A tryptophan near the start of the target's chain offers a broad aromatic face, with small hydrophobic residues beside it and charged ones around the edge. A binder has to cover that face while finding partners for the charges. The target is a TPR_4 tetratricopeptide protein from Brevundimonas subvibrioides, possibly shown here as a single domain, and tetratricopeptide repeats are helical motifs that often mediate contacts between proteins. The binder is a nanobody. The structures are computed, not measured, and so are the outcomes: each reported effect rests on an interface score from a structure prediction model.

Target sequence: MPEGRWAKILDLASDRAVRRPEIYHATRSGRHPGKLERVKIWRAIGNLTRAGLLTHTRQGFLATDDGRRALREAHRGQNG

Starting nanobody: EVQLVESGGGLVQAGGSLRLSCVASGIISSNAFLAWYRQPPGNERDWVATIVVRVTVYADSVKGRFTVSRDNAKNTLYLQMNSLEPEDTATYYCWDDEREIWGQGTLVTVSS

Folding the sequences together gives this model.
């Protein structure tokens, strides 16, 4: 899997919608949870949503077709 | 350690074009989530465009006029701005989402 918070979020949200707490727990770094880490993850969700790579559904955040394509292309770069 | 440096801003008449560059001082991953933002005078910083790998997305206000691209060999992000309008006047910043860093910005002034 490609490194980066954006890629981890999209991977998590590829098969089903996921809510902010699940994204936070799956993507937070280390054992250093704090207010700053939560802000960074919320910002990443916002940036992905604004860019149309993630969409906010009633059941949480779900990767869009563009988001899944970006993730697939990033995997190809690692394998290539 | 990695720094982003924007350049290419300046004064241009409405209808004109400019190409902005954002050069990174270190290697930027081909998978980097990179974006352009702009801050009009006296206003908040607004999102303009994003590039992730080869996927590009634009704010409605610039769609069809602006093109974002990258040259991975040069660690450079570009913003081609065509059909400029006075409302495009702003300081333009590049953003690396993973590193959460901004460049210092480059000023674009579009005169009527």
């Amino acid at each position: 899997m490609p490194e980066g918070r954006w890629a981890k979020i999209l991977d998590l949200a590829s098969d089903r919608a996921v809510r902010r707490p699940e994204i936070y727990h799956a993507t937070r770094s280390g054992r250093h949870p704090g207010k700053l880490e939560r802000v960074k993850i919320w910002r990443a969700i916002g940036n992905l949503t604004r860019a149309g790579l993630l969409t906010h559904t009633r059941q949480g955040f779900l990767a869009t077709d563009d988001g899944r394509r970006a993730l697939r292309e990033a995997h190809r770069g690692q394998n290539g | 350690e990695v720094q982003l440096v924007e350049s290419g801003g300046g004064l241009v008449q409405a209808g004109g074009s400019l190409r902005l560059s954002c050069v990174a001082s270190g290697i930027i991953s081909s998978n980097a989530f990179l974006a352009w933002y702009r801050q009009p005078p006296g206003n908040e910083r607004d999102w303009v465009a994003t590039i992730v790998v080869r996927v590009t997305v634009y704010a409605d206000s610039v769609k069809g006029r602006f093109t974002v691209s990258r040259d991975n060999a040069k660690n450079t992000l570009y913003l081609q701005m065509n059909s400029l309008e006075p409302e495009d006047t702003a300081t333009y910043y590049c953003w690396d989402d993973e590193r959460e860093i901004w460049g210092q910005g480059t000023l674009v002034t579009v005169s009527s």

Residues are numbered sequentially along each chain, so the nanobody numbers don't follow an antibody scheme.

The tryptophan is the target's Trp6. In the starting model, Phe33 in the binder's CDR1 and Val52 in CDR2 pack on it, while the backbone of Asn31 hydrogen-bonds to it. Elsewhere in CDR2, Val53, Arg54 and Val55 run along the target helix that carries Asp66, Arg69, Ala70, Glu73 and Ala74. In CDR3, Asp97, Glu98 and Glu100 face Arg5, Lys40, Arg43 and Asn47. Each design below changes the best one so far, called the reference.

The first design is Val52Ile/Glu100Ala. Val52 packs on the target's Trp6 and Ala70. Glu100, in CDR3, packs on Lys40 and forms a salt bridge with Arg43. With Val52Ile/Glu100Ala introduced, the predicted affinity of the binder for the target rises, and both changes carry forward. Ile52 keeps its old contacts and adds Leu53, as a slightly larger hydrophobic side chain plausibly can. Ala100 still packs on Lys40 but gives up the salt bridge, and Arg54 loses its own with Glu73. The backbone of Glu98 gains a hydrogen bond to Arg5. The two changes aren't tested apart, so neither can claim the gain.

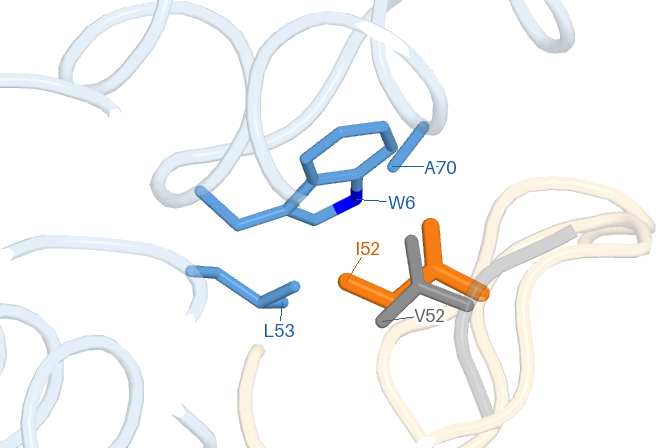
Close-up of Val52Ile beside the target's Trp6, Leu53 and Ala70, with the old side chain in gray, the new one in orange and the target's residues in blue. Throughout, dashed lines are the polar contacts of just the one model drawn; the text counts only contacts that most of the models share.

Asn31Gly/Val53Ser trims two side chains at the rim. Asn31 packs on the target's Ala74 as well as holding Trp6 through its backbone, and Val53 packs on Glu73 and Ala74. Seemingly, the Asn31Gly/Val53Ser variant's predicted affinity for the target, compared with that of the reference, is far lower. The model no longer settles on a reliable placement for the binder, so there are no new contacts to read. One likely factor is lost packing, since glycine has no side chain and serine is smaller and more polar than valine.

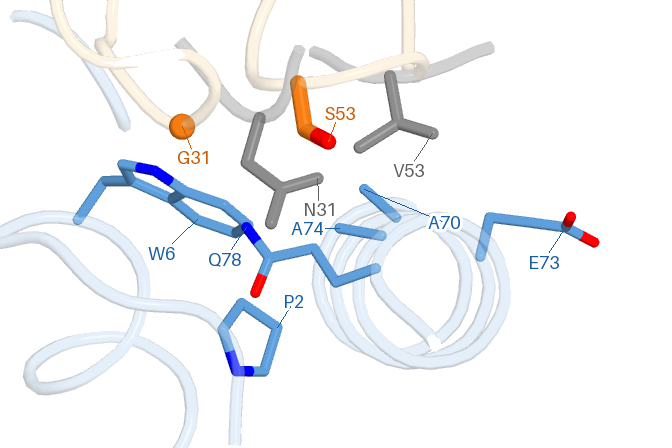
Close-up of Asn31Gly and Val53Ser, with Trp6, Ala70, Glu73 and Ala74 among the target residues drawn.

Ala32Ile/Phe33Glu/Val53Thr puts a charge in the middle of CDR1. Ala32 only grazes the target's Trp6, Phe33 packs on Trp6, Asn47 and Leu48, and Val53 lies against Glu73 and Ala74. Note on Ala32Ile/Phe33Glu/Val53Thr: predicted binding goes down, and by a wide margin. Again the binder has no dependable position in the model. Glutamate is probably a poor replacement for an aromatic ring against Trp6 and Leu48, because a charged group is costly to bury beside hydrophobic surface. The other two changes may contribute.

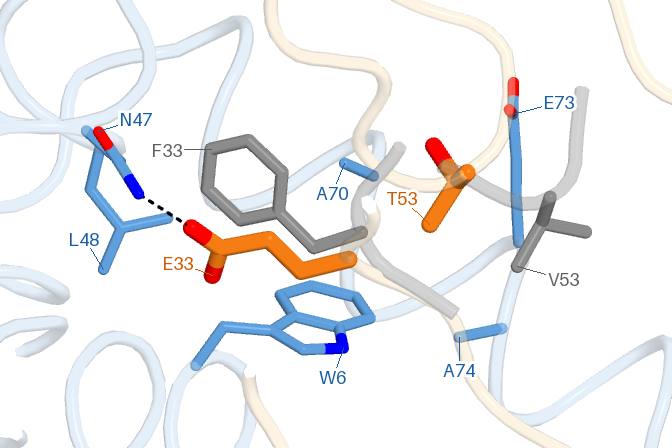
Close-up of Phe33Glu and Val53Thr near the target's Trp6, Asn47, Leu48, Glu73 and Ala74.

Asn31Ile/Arg54Glu swaps a polar residue for a hydrophobic one and reverses a charge. In the reference, Asn31 holds Trp6 and packs on Ala74, while Arg54 makes only slight contact with the target's Glu73. As a result of Asn31Ile/Arg54Glu, much predicted affinity toward the target is lost. Ile31 has no lasting contact with the target, and Glu54 now sits near Glu73, where two negative charges would be expected to repel. The Glu98 backbone also loses its hydrogen bond to Arg5.

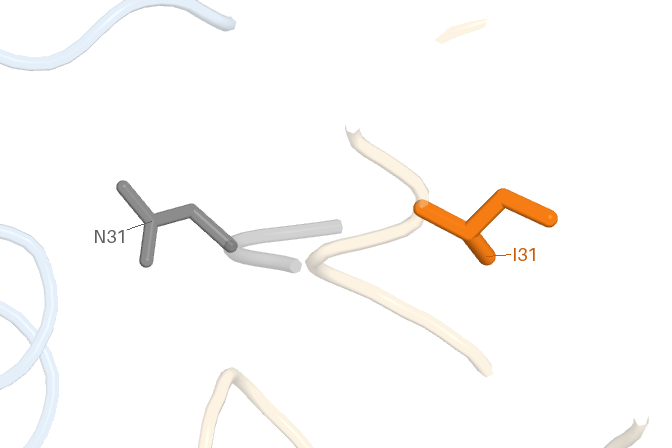
Asn31Ile, with the old binder laid onto the new pose and no target residue close enough to be drawn.

Asn31Phe/Val53Lys/Val55Met makes three side chains along the rim larger. Asn31 and Val53 have the contacts already described, and Val55 packs on the target's Arg69 and Ala70. Asn31Phe/Val53Lys/Val55Met leaves the predicted hold of the binder on the target, versus the reference, far looser. The model can't place this variant with confidence. On charge alone, Lys53 might have been expected to suit Glu73, so the old contacts don't explain the result, and the three changes can't be separated.

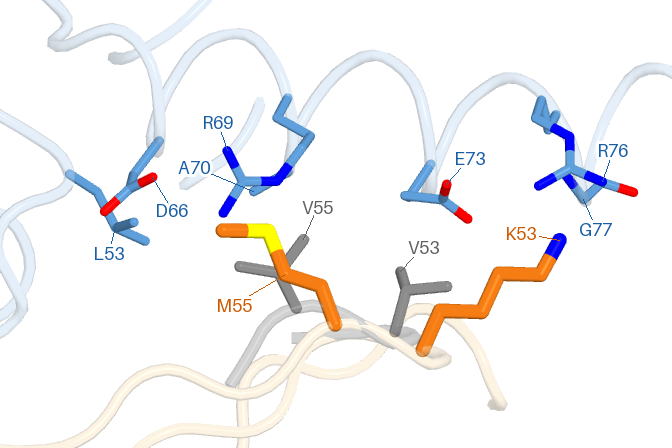
Close-up of Val55Met and Val53Lys, with Leu53, Asp66, Arg69, Ala70 and Glu73 among the target residues drawn.

Ile52Tyr/Glu98Asn/Arg99Leu touches both CDR2 and CDR3. Ile52 packs on the target's Trp6, Leu53 and Ala70. Glu98 is heavily engaged: it packs on Gly4 and Arg5, forms a salt bridge with Arg5, and hydrogen-bonds to that residue through both its backbone and its side chain. Arg99 makes only marginal contact with Lys40. With Ile52Tyr/Glu98Asn/Arg99Leu introduced, the predicted affinity of the binder for the target falls steeply. No trustworthy pose emerges. Asparagine carries no charge, so it can't replace the salt bridge to Arg5, which is probably part of the loss.

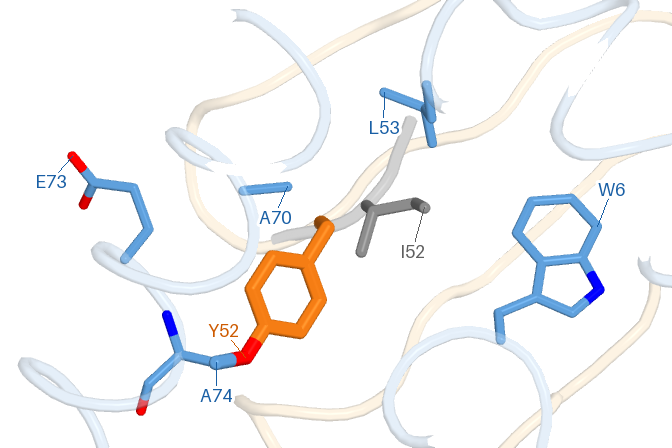
Close-up of Ile52Tyr near the target's Trp6, Leu53, Ala70, Glu73 and Ala74.

Phe33Ser/Thr50Val makes one position polar and another hydrophobic. Phe33 covers the target's Trp6, Asn47 and Leu48, and Thr50 packs on Ala51. Seemingly, the Phe33Ser/Thr50Val variant's predicted affinity for the target, compared with that of the reference, is much lower. The binder's position becomes unreliable. Serine is small and polar, so it likely gives up most of the hydrophobic cover at position 33, though Thr50Val isn't cleared of blame.

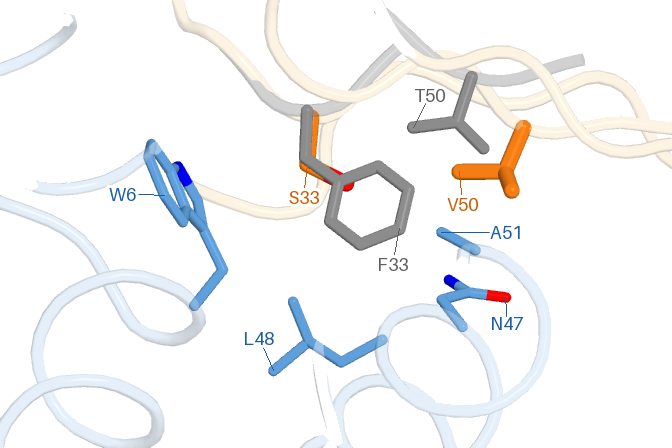
Close-up of Phe33Ser and Thr50Val near the target's Trp6, Asn47, Leu48 and Ala51.

Asn31Asp/Glu98Asp puts aspartate at two positions. Asn31 makes its backbone bond to the target's Trp6 and packs on Ala74, and Glu98 has its full set of contacts with Gly4 and Arg5. Note on Asn31Asp/Glu98Asp: predicted binding goes down, though less drastically than in the designs that lose their pose. Asp31 keeps the backbone bond to Trp6 but no longer packs on Ala74. Asp98 merely brushes Gly4, Arg5 and Trp6. It keeps the negative charge on a shorter side chain, so reach may be what is missing.

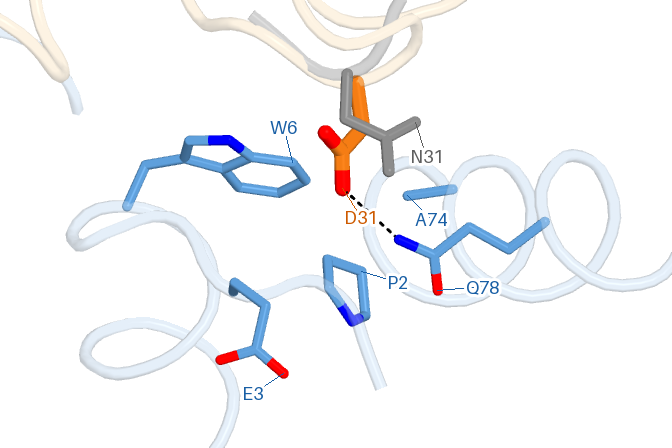
Close-up of Asn31Asp, with Trp6, Ala74 and Gln78 among the target residues drawn.

Phe33Arg/Arg99Met takes a positive charge from one position and adds one at another. Phe33 packs on the target's Trp6, Asn47 and Leu48, while Arg99 hardly meets Lys40. As a result of Phe33Arg/Arg99Met, predicted affinity toward the target is lost on a large scale. The model gives no firm placement. Arginine is long and charged, and probably can't replace phenylalanine's hydrophobic contact with Leu48.

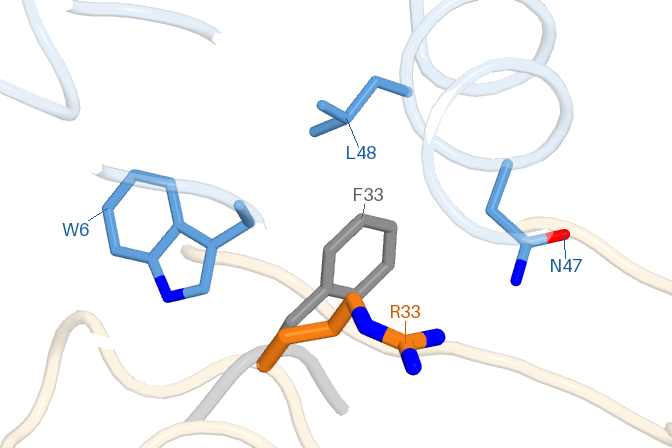
Close-up of Phe33Arg near the target's Trp6, Asn47 and Leu48.

Phe33Arg/Val55Pro/Glu98Asp combines changes in all three CDRs. The residues replaced are Phe33 on the target's Trp6, Asn47 and Leu48, Val55 on Arg69 and Ala70, and Glu98 on Gly4 and Arg5. Phe33Arg/Val55Pro/Glu98Asp leaves the predicted hold of the binder on the target, versus the reference, far looser. There is no pose worth interpreting. Proline restricts the backbone and may disturb the CDR2 loop, but any of the three changes could be responsible.

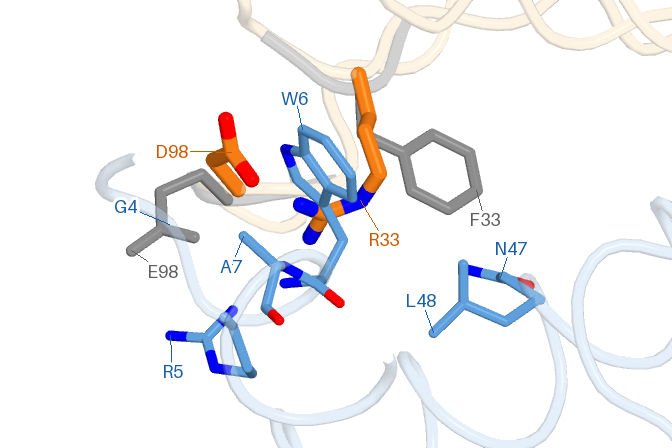
Phe33Arg and Glu98Asp laid onto the earlier design's pose, with Gly4, Arg5, Trp6, Asn47 and Leu48 among the target residues drawn.

Phe33Ile/Ile52Asp/Val57Leu works on the hydrophobic patch. Phe33 and Ile52 both pack on the target's Trp6, the first reaching Asn47 and Leu48 and the second Leu53 and Ala70. Val57 packs on Ala51. With Phe33Ile/Ile52Asp/Val57Leu introduced, the predicted affinity of the binder for the target drops sharply. The binder can't be located with confidence. Asp52 is the most suspect on chemistry, as it would set a negative charge among Trp6, Leu53 and Ala70. That leaves Ile33 without a fair test.

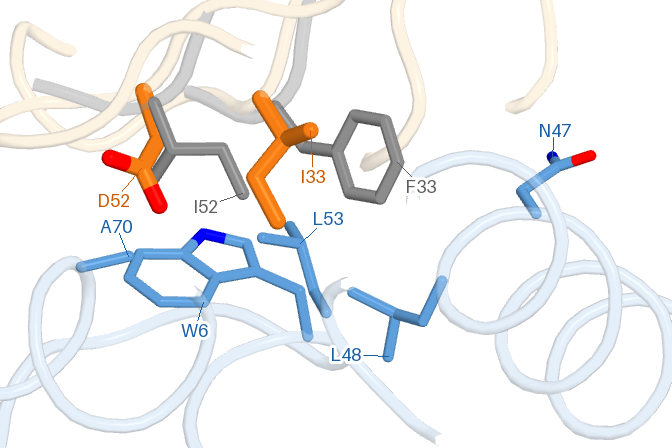
Phe33Ile and Ile52Asp laid onto the earlier design's pose, near the target's Trp6, Asn47, Leu48, Leu53 and Ala70.

Arg54Gly/Arg99Thr removes two positive charges. Both arginines have only slight contacts in the reference, Arg54 with the target's Glu73 and Arg99 with Lys40. Seemingly, the Arg54Gly/Arg99Thr variant's predicted affinity for the target, compared with that of the reference, is lower. Gly54 has no stable contact, and Thr99 still just grazes Lys40. Other contacts are traded: the Asn31 side chain bonds to the backbone of Ala74, Val53 packs on Trp6 and Asp97 forms a salt bridge with Arg5, but Trp47 loses Ala51, Ile52 loses Ala70 and Val55 loses Arg69. That mixed exchange doesn't clearly explain the drop.

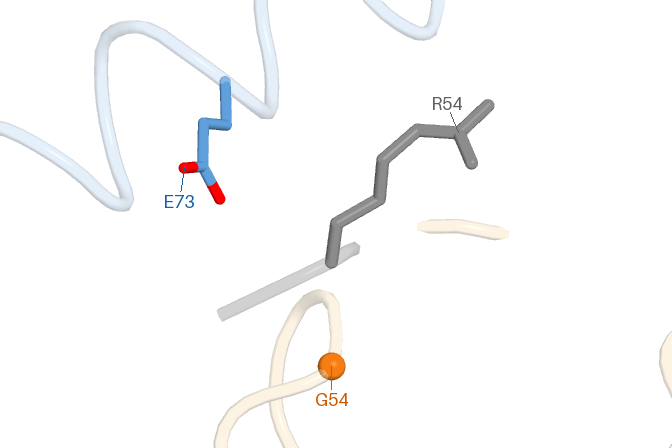
Close-up of Arg54Gly near the target's Glu73.

Phe33Leu/Val55Phe/Val57Ala redistributes hydrophobic bulk. Phe33 packs on the target's Trp6, Asn47 and Leu48, Val55 on Arg69 and Ala70, and Val57 on Ala51. Note on Phe33Leu/Val55Phe/Val57Ala: predicted binding goes up, by a large step, and this design becomes the new reference. The pose shifts. Leu33 keeps Trp6 and Asn47, Phe55 packs on Leu53, Asp66 and Ala70, and Ala57 meets Arg50 and Ala51. Trp47 and Thr50 now both hydrogen-bond to Asn47, and the Asn31 side chain bonds to the backbone of Ala74. Some packing is lost, including Ile52 on Ala70. The larger aromatic at position 55 probably helps to cover Leu53, but the three changes share the credit.

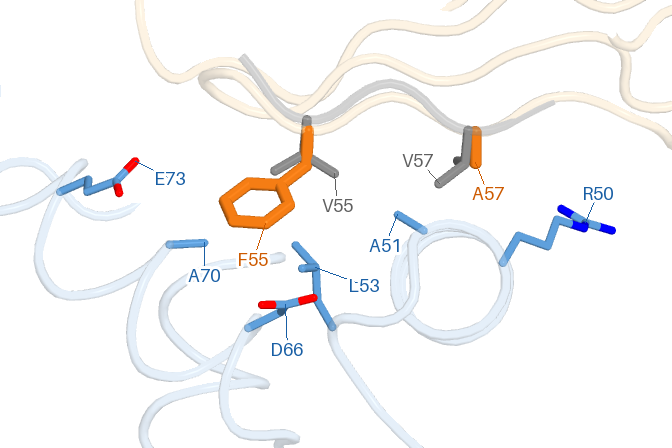
Val55Phe and Val57Ala, with the old binder laid onto the new pose and Arg50, Ala51, Leu53, Asp66 and Ala70 among the target residues drawn.

Val53Ser/Arg54Leu/Ala57Leu changes three CDR2 positions. In the new reference, Val53 packs on the target's Trp6, Arg54 forms a salt bridge with Glu73 despite lying near the like-charged Arg69, and Ala57 packs on Arg50 and Ala51. As a result of Val53Ser/Arg54Leu/Ala57Leu, a great deal of predicted affinity toward the target is lost. Ser53 and Leu54 make no lasting contacts, and Leu57 packs on Asp66 instead. The pose moves: Tyr37 gains contacts with Asn47 and Arg50, while Asn31 loses Ala74 and Leu33 loses Asn47. Leucine has no charge to pair with Glu73, a likely part of the cost.

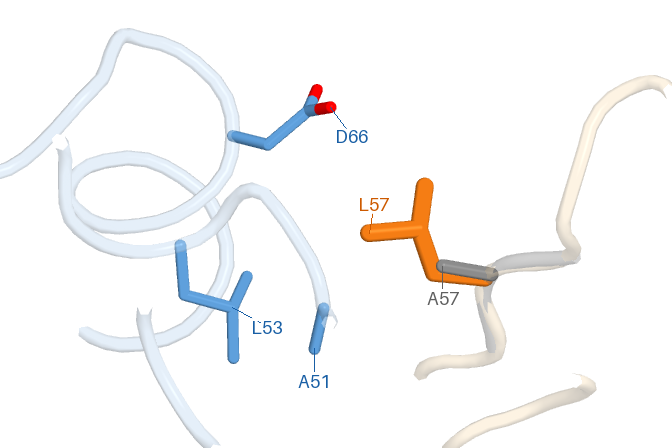
Ala57Leu, with the old binder laid onto the new pose, near the target's Ala51, Leu53 and Asp66.

Asp97Val/Glu98Met removes both acids from this stretch of CDR3. Asp97 holds the target's Arg5 with a salt bridge and a backbone hydrogen bond. Glu98 packs on Gly4, and its side chain bonds to the backbone of Arg5. Asp97Val/Glu98Met leaves the predicted hold of the binder on the target, versus the reference, very much looser. The model loses its confident placement. Valine and methionine can't form a salt bridge with Arg5, which probably matters here.

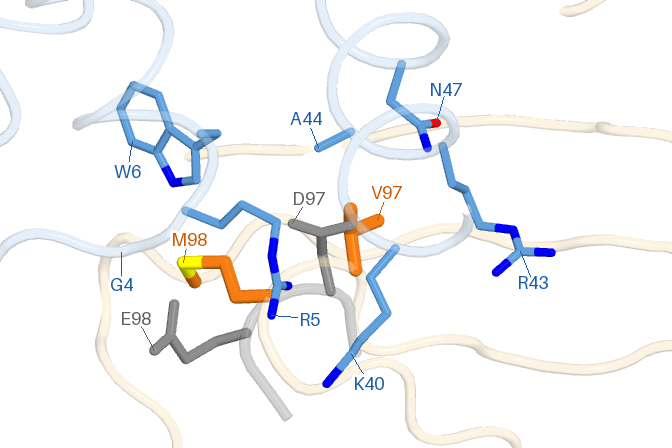
Glu98Met and Asp97Val laid onto the earlier design's pose, with Gly4, Arg5, Trp6, Arg43 and Asn47 among the target residues drawn.

Arg54Gly/Ala57Leu/Glu98Asp revisits three positions in the newer pose. Arg54 pairs with the target's Glu73, Ala57 packs on Arg50 and Ala51, and Glu98 contacts Gly4 and the backbone of Arg5. With Arg54Gly/Ala57Leu/Glu98Asp introduced, the predicted affinity of the binder for the target falls. Asp98 is well connected here, packing on Gly4 and Arg5 and bonding to the backbones of Arg5 and Trp6, so its contacts don't account for the drop. Gly54 barely reaches Glu73, and Leu57 moves to Leu53 and Asp66. The pose shifts, and once more Asn31 loses Ala74 and Leu33 loses Asn47. The lost charge at position 54 may contribute.

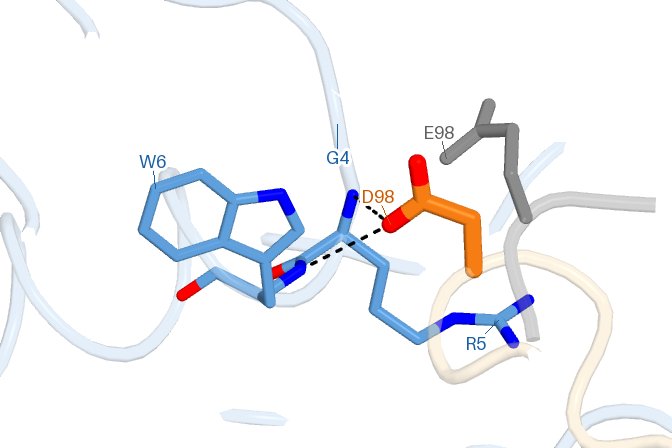
Close-up of Glu98Asp near the target's Gly4, Arg5 and Trp6.

Ser30Pro/Trp95Phe pairs a CDR1 change with one in CDR3. Ser30 has no stable contact with the target, and Trp95 packs on Arg43. Seemingly, the Ser30Pro/Trp95Phe variant's predicted affinity for the target, compared with that of the reference, is about the same, and the reference stays as it is. Pro30 makes no stable contact either, and Phe95 still packs on Arg43. One aromatic ring seems able to stand in for the other.

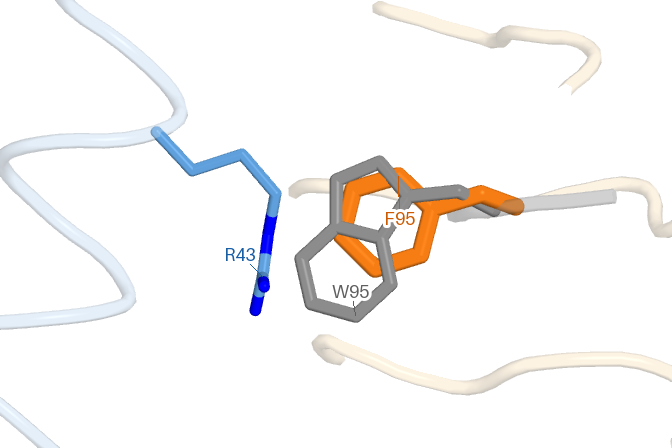
Close-up of Trp95Phe near the target's Arg43.

Leu33Ser/Asp97Tyr/Glu98Gln changes the hydrophobic contact and both acids together. Leu33 packs on the target's Trp6 and Asn47, Asp97 holds Arg5, and Glu98 contacts Gly4 and the backbone of Arg5. Note on Leu33Ser/Asp97Tyr/Glu98Gln: predicted binding goes down, again by a wide margin. No reliable pose remains. The variant gives up hydrophobic cover and two negative charges at once, a plausible reason for the loss, though the shares can't be told apart.

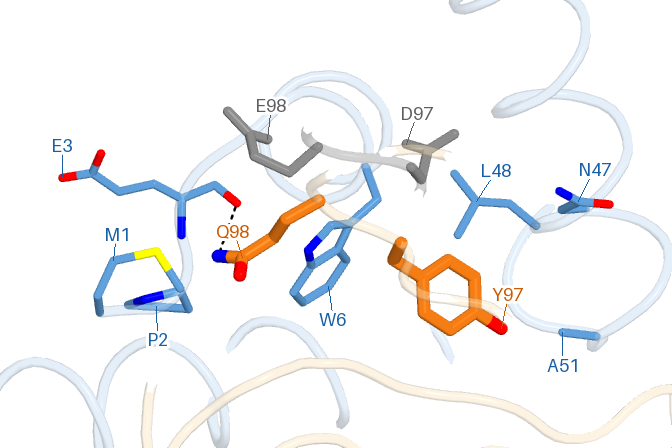
Close-up of Asp97Tyr and Glu98Gln, with Glu3, Trp6, Asn47, Leu48 and Ala51 among the target residues drawn.

The best design overall is therefore the one that carries Val52Ile/Glu100Ala and Phe33Leu/Val55Phe/Val57Ala. Its predicted affinity is far higher than that of the starting nanobody.

Final nanobody: EVQLVESGGGLVQAGGSLRLSCVASGIISSNALLAWYRQPPGNERDWVATIIVRFTAYADSVKGRFTVSRDNAKNTLYLQMNSLEPEDTATYYCWDDERAIWGQGTLVTVSS

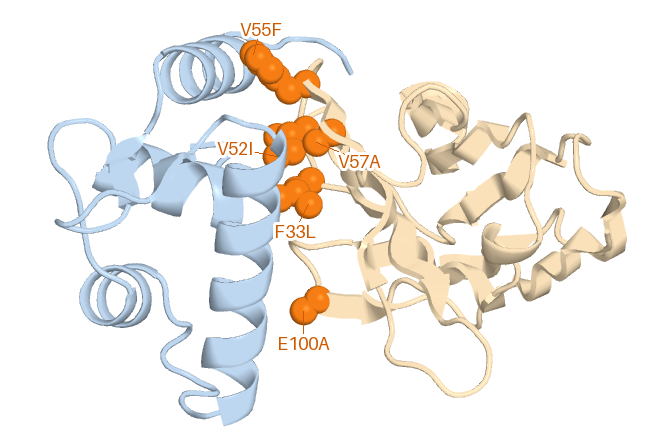
The whole final complex, with the target in pale blue, the binder in pale orange and the side chains that differ from the start as orange spheres.

What the predictions favor is a hydrophobic center with charges matched at its edges. Around the target's Trp6, binder positions 33 and 52 call for aliphatic side chains, and leucine and isoleucine serve in the best design. Serine, glutamate or arginine at 33, and aspartate or tyrosine at 52, appear only in designs that fall far behind. Position 55 suits phenylalanine, which reaches Leu53 and Ala70. Position 57 seems to want something small: alanine is in the best design, and leucine appears only in losing ones.

At the edges, Asp97 and Glu98 answer Arg5, and every design that removes either negative charge loses heavily. Shortening Glu98 to aspartate also occurs only in losing designs, though always with other changes. Arg54 is worth keeping opposite Glu73, where glutamate, glycine and leucine all accompany losses. Asn31 and Val53 are best left alone, since no replacement tried at either comes with a gain. Position 95 appears to need an aromatic ring more than tryptophan itself, and position 100 accepts alanine despite the lost salt bridge.

The things to avoid are charged or small polar groups against Trp6, uncharged side chains opposite Arg5, and a negative charge facing Glu73. Most of these changes were made in company, so each lesson is a lean in the predictions, not an isolated effect.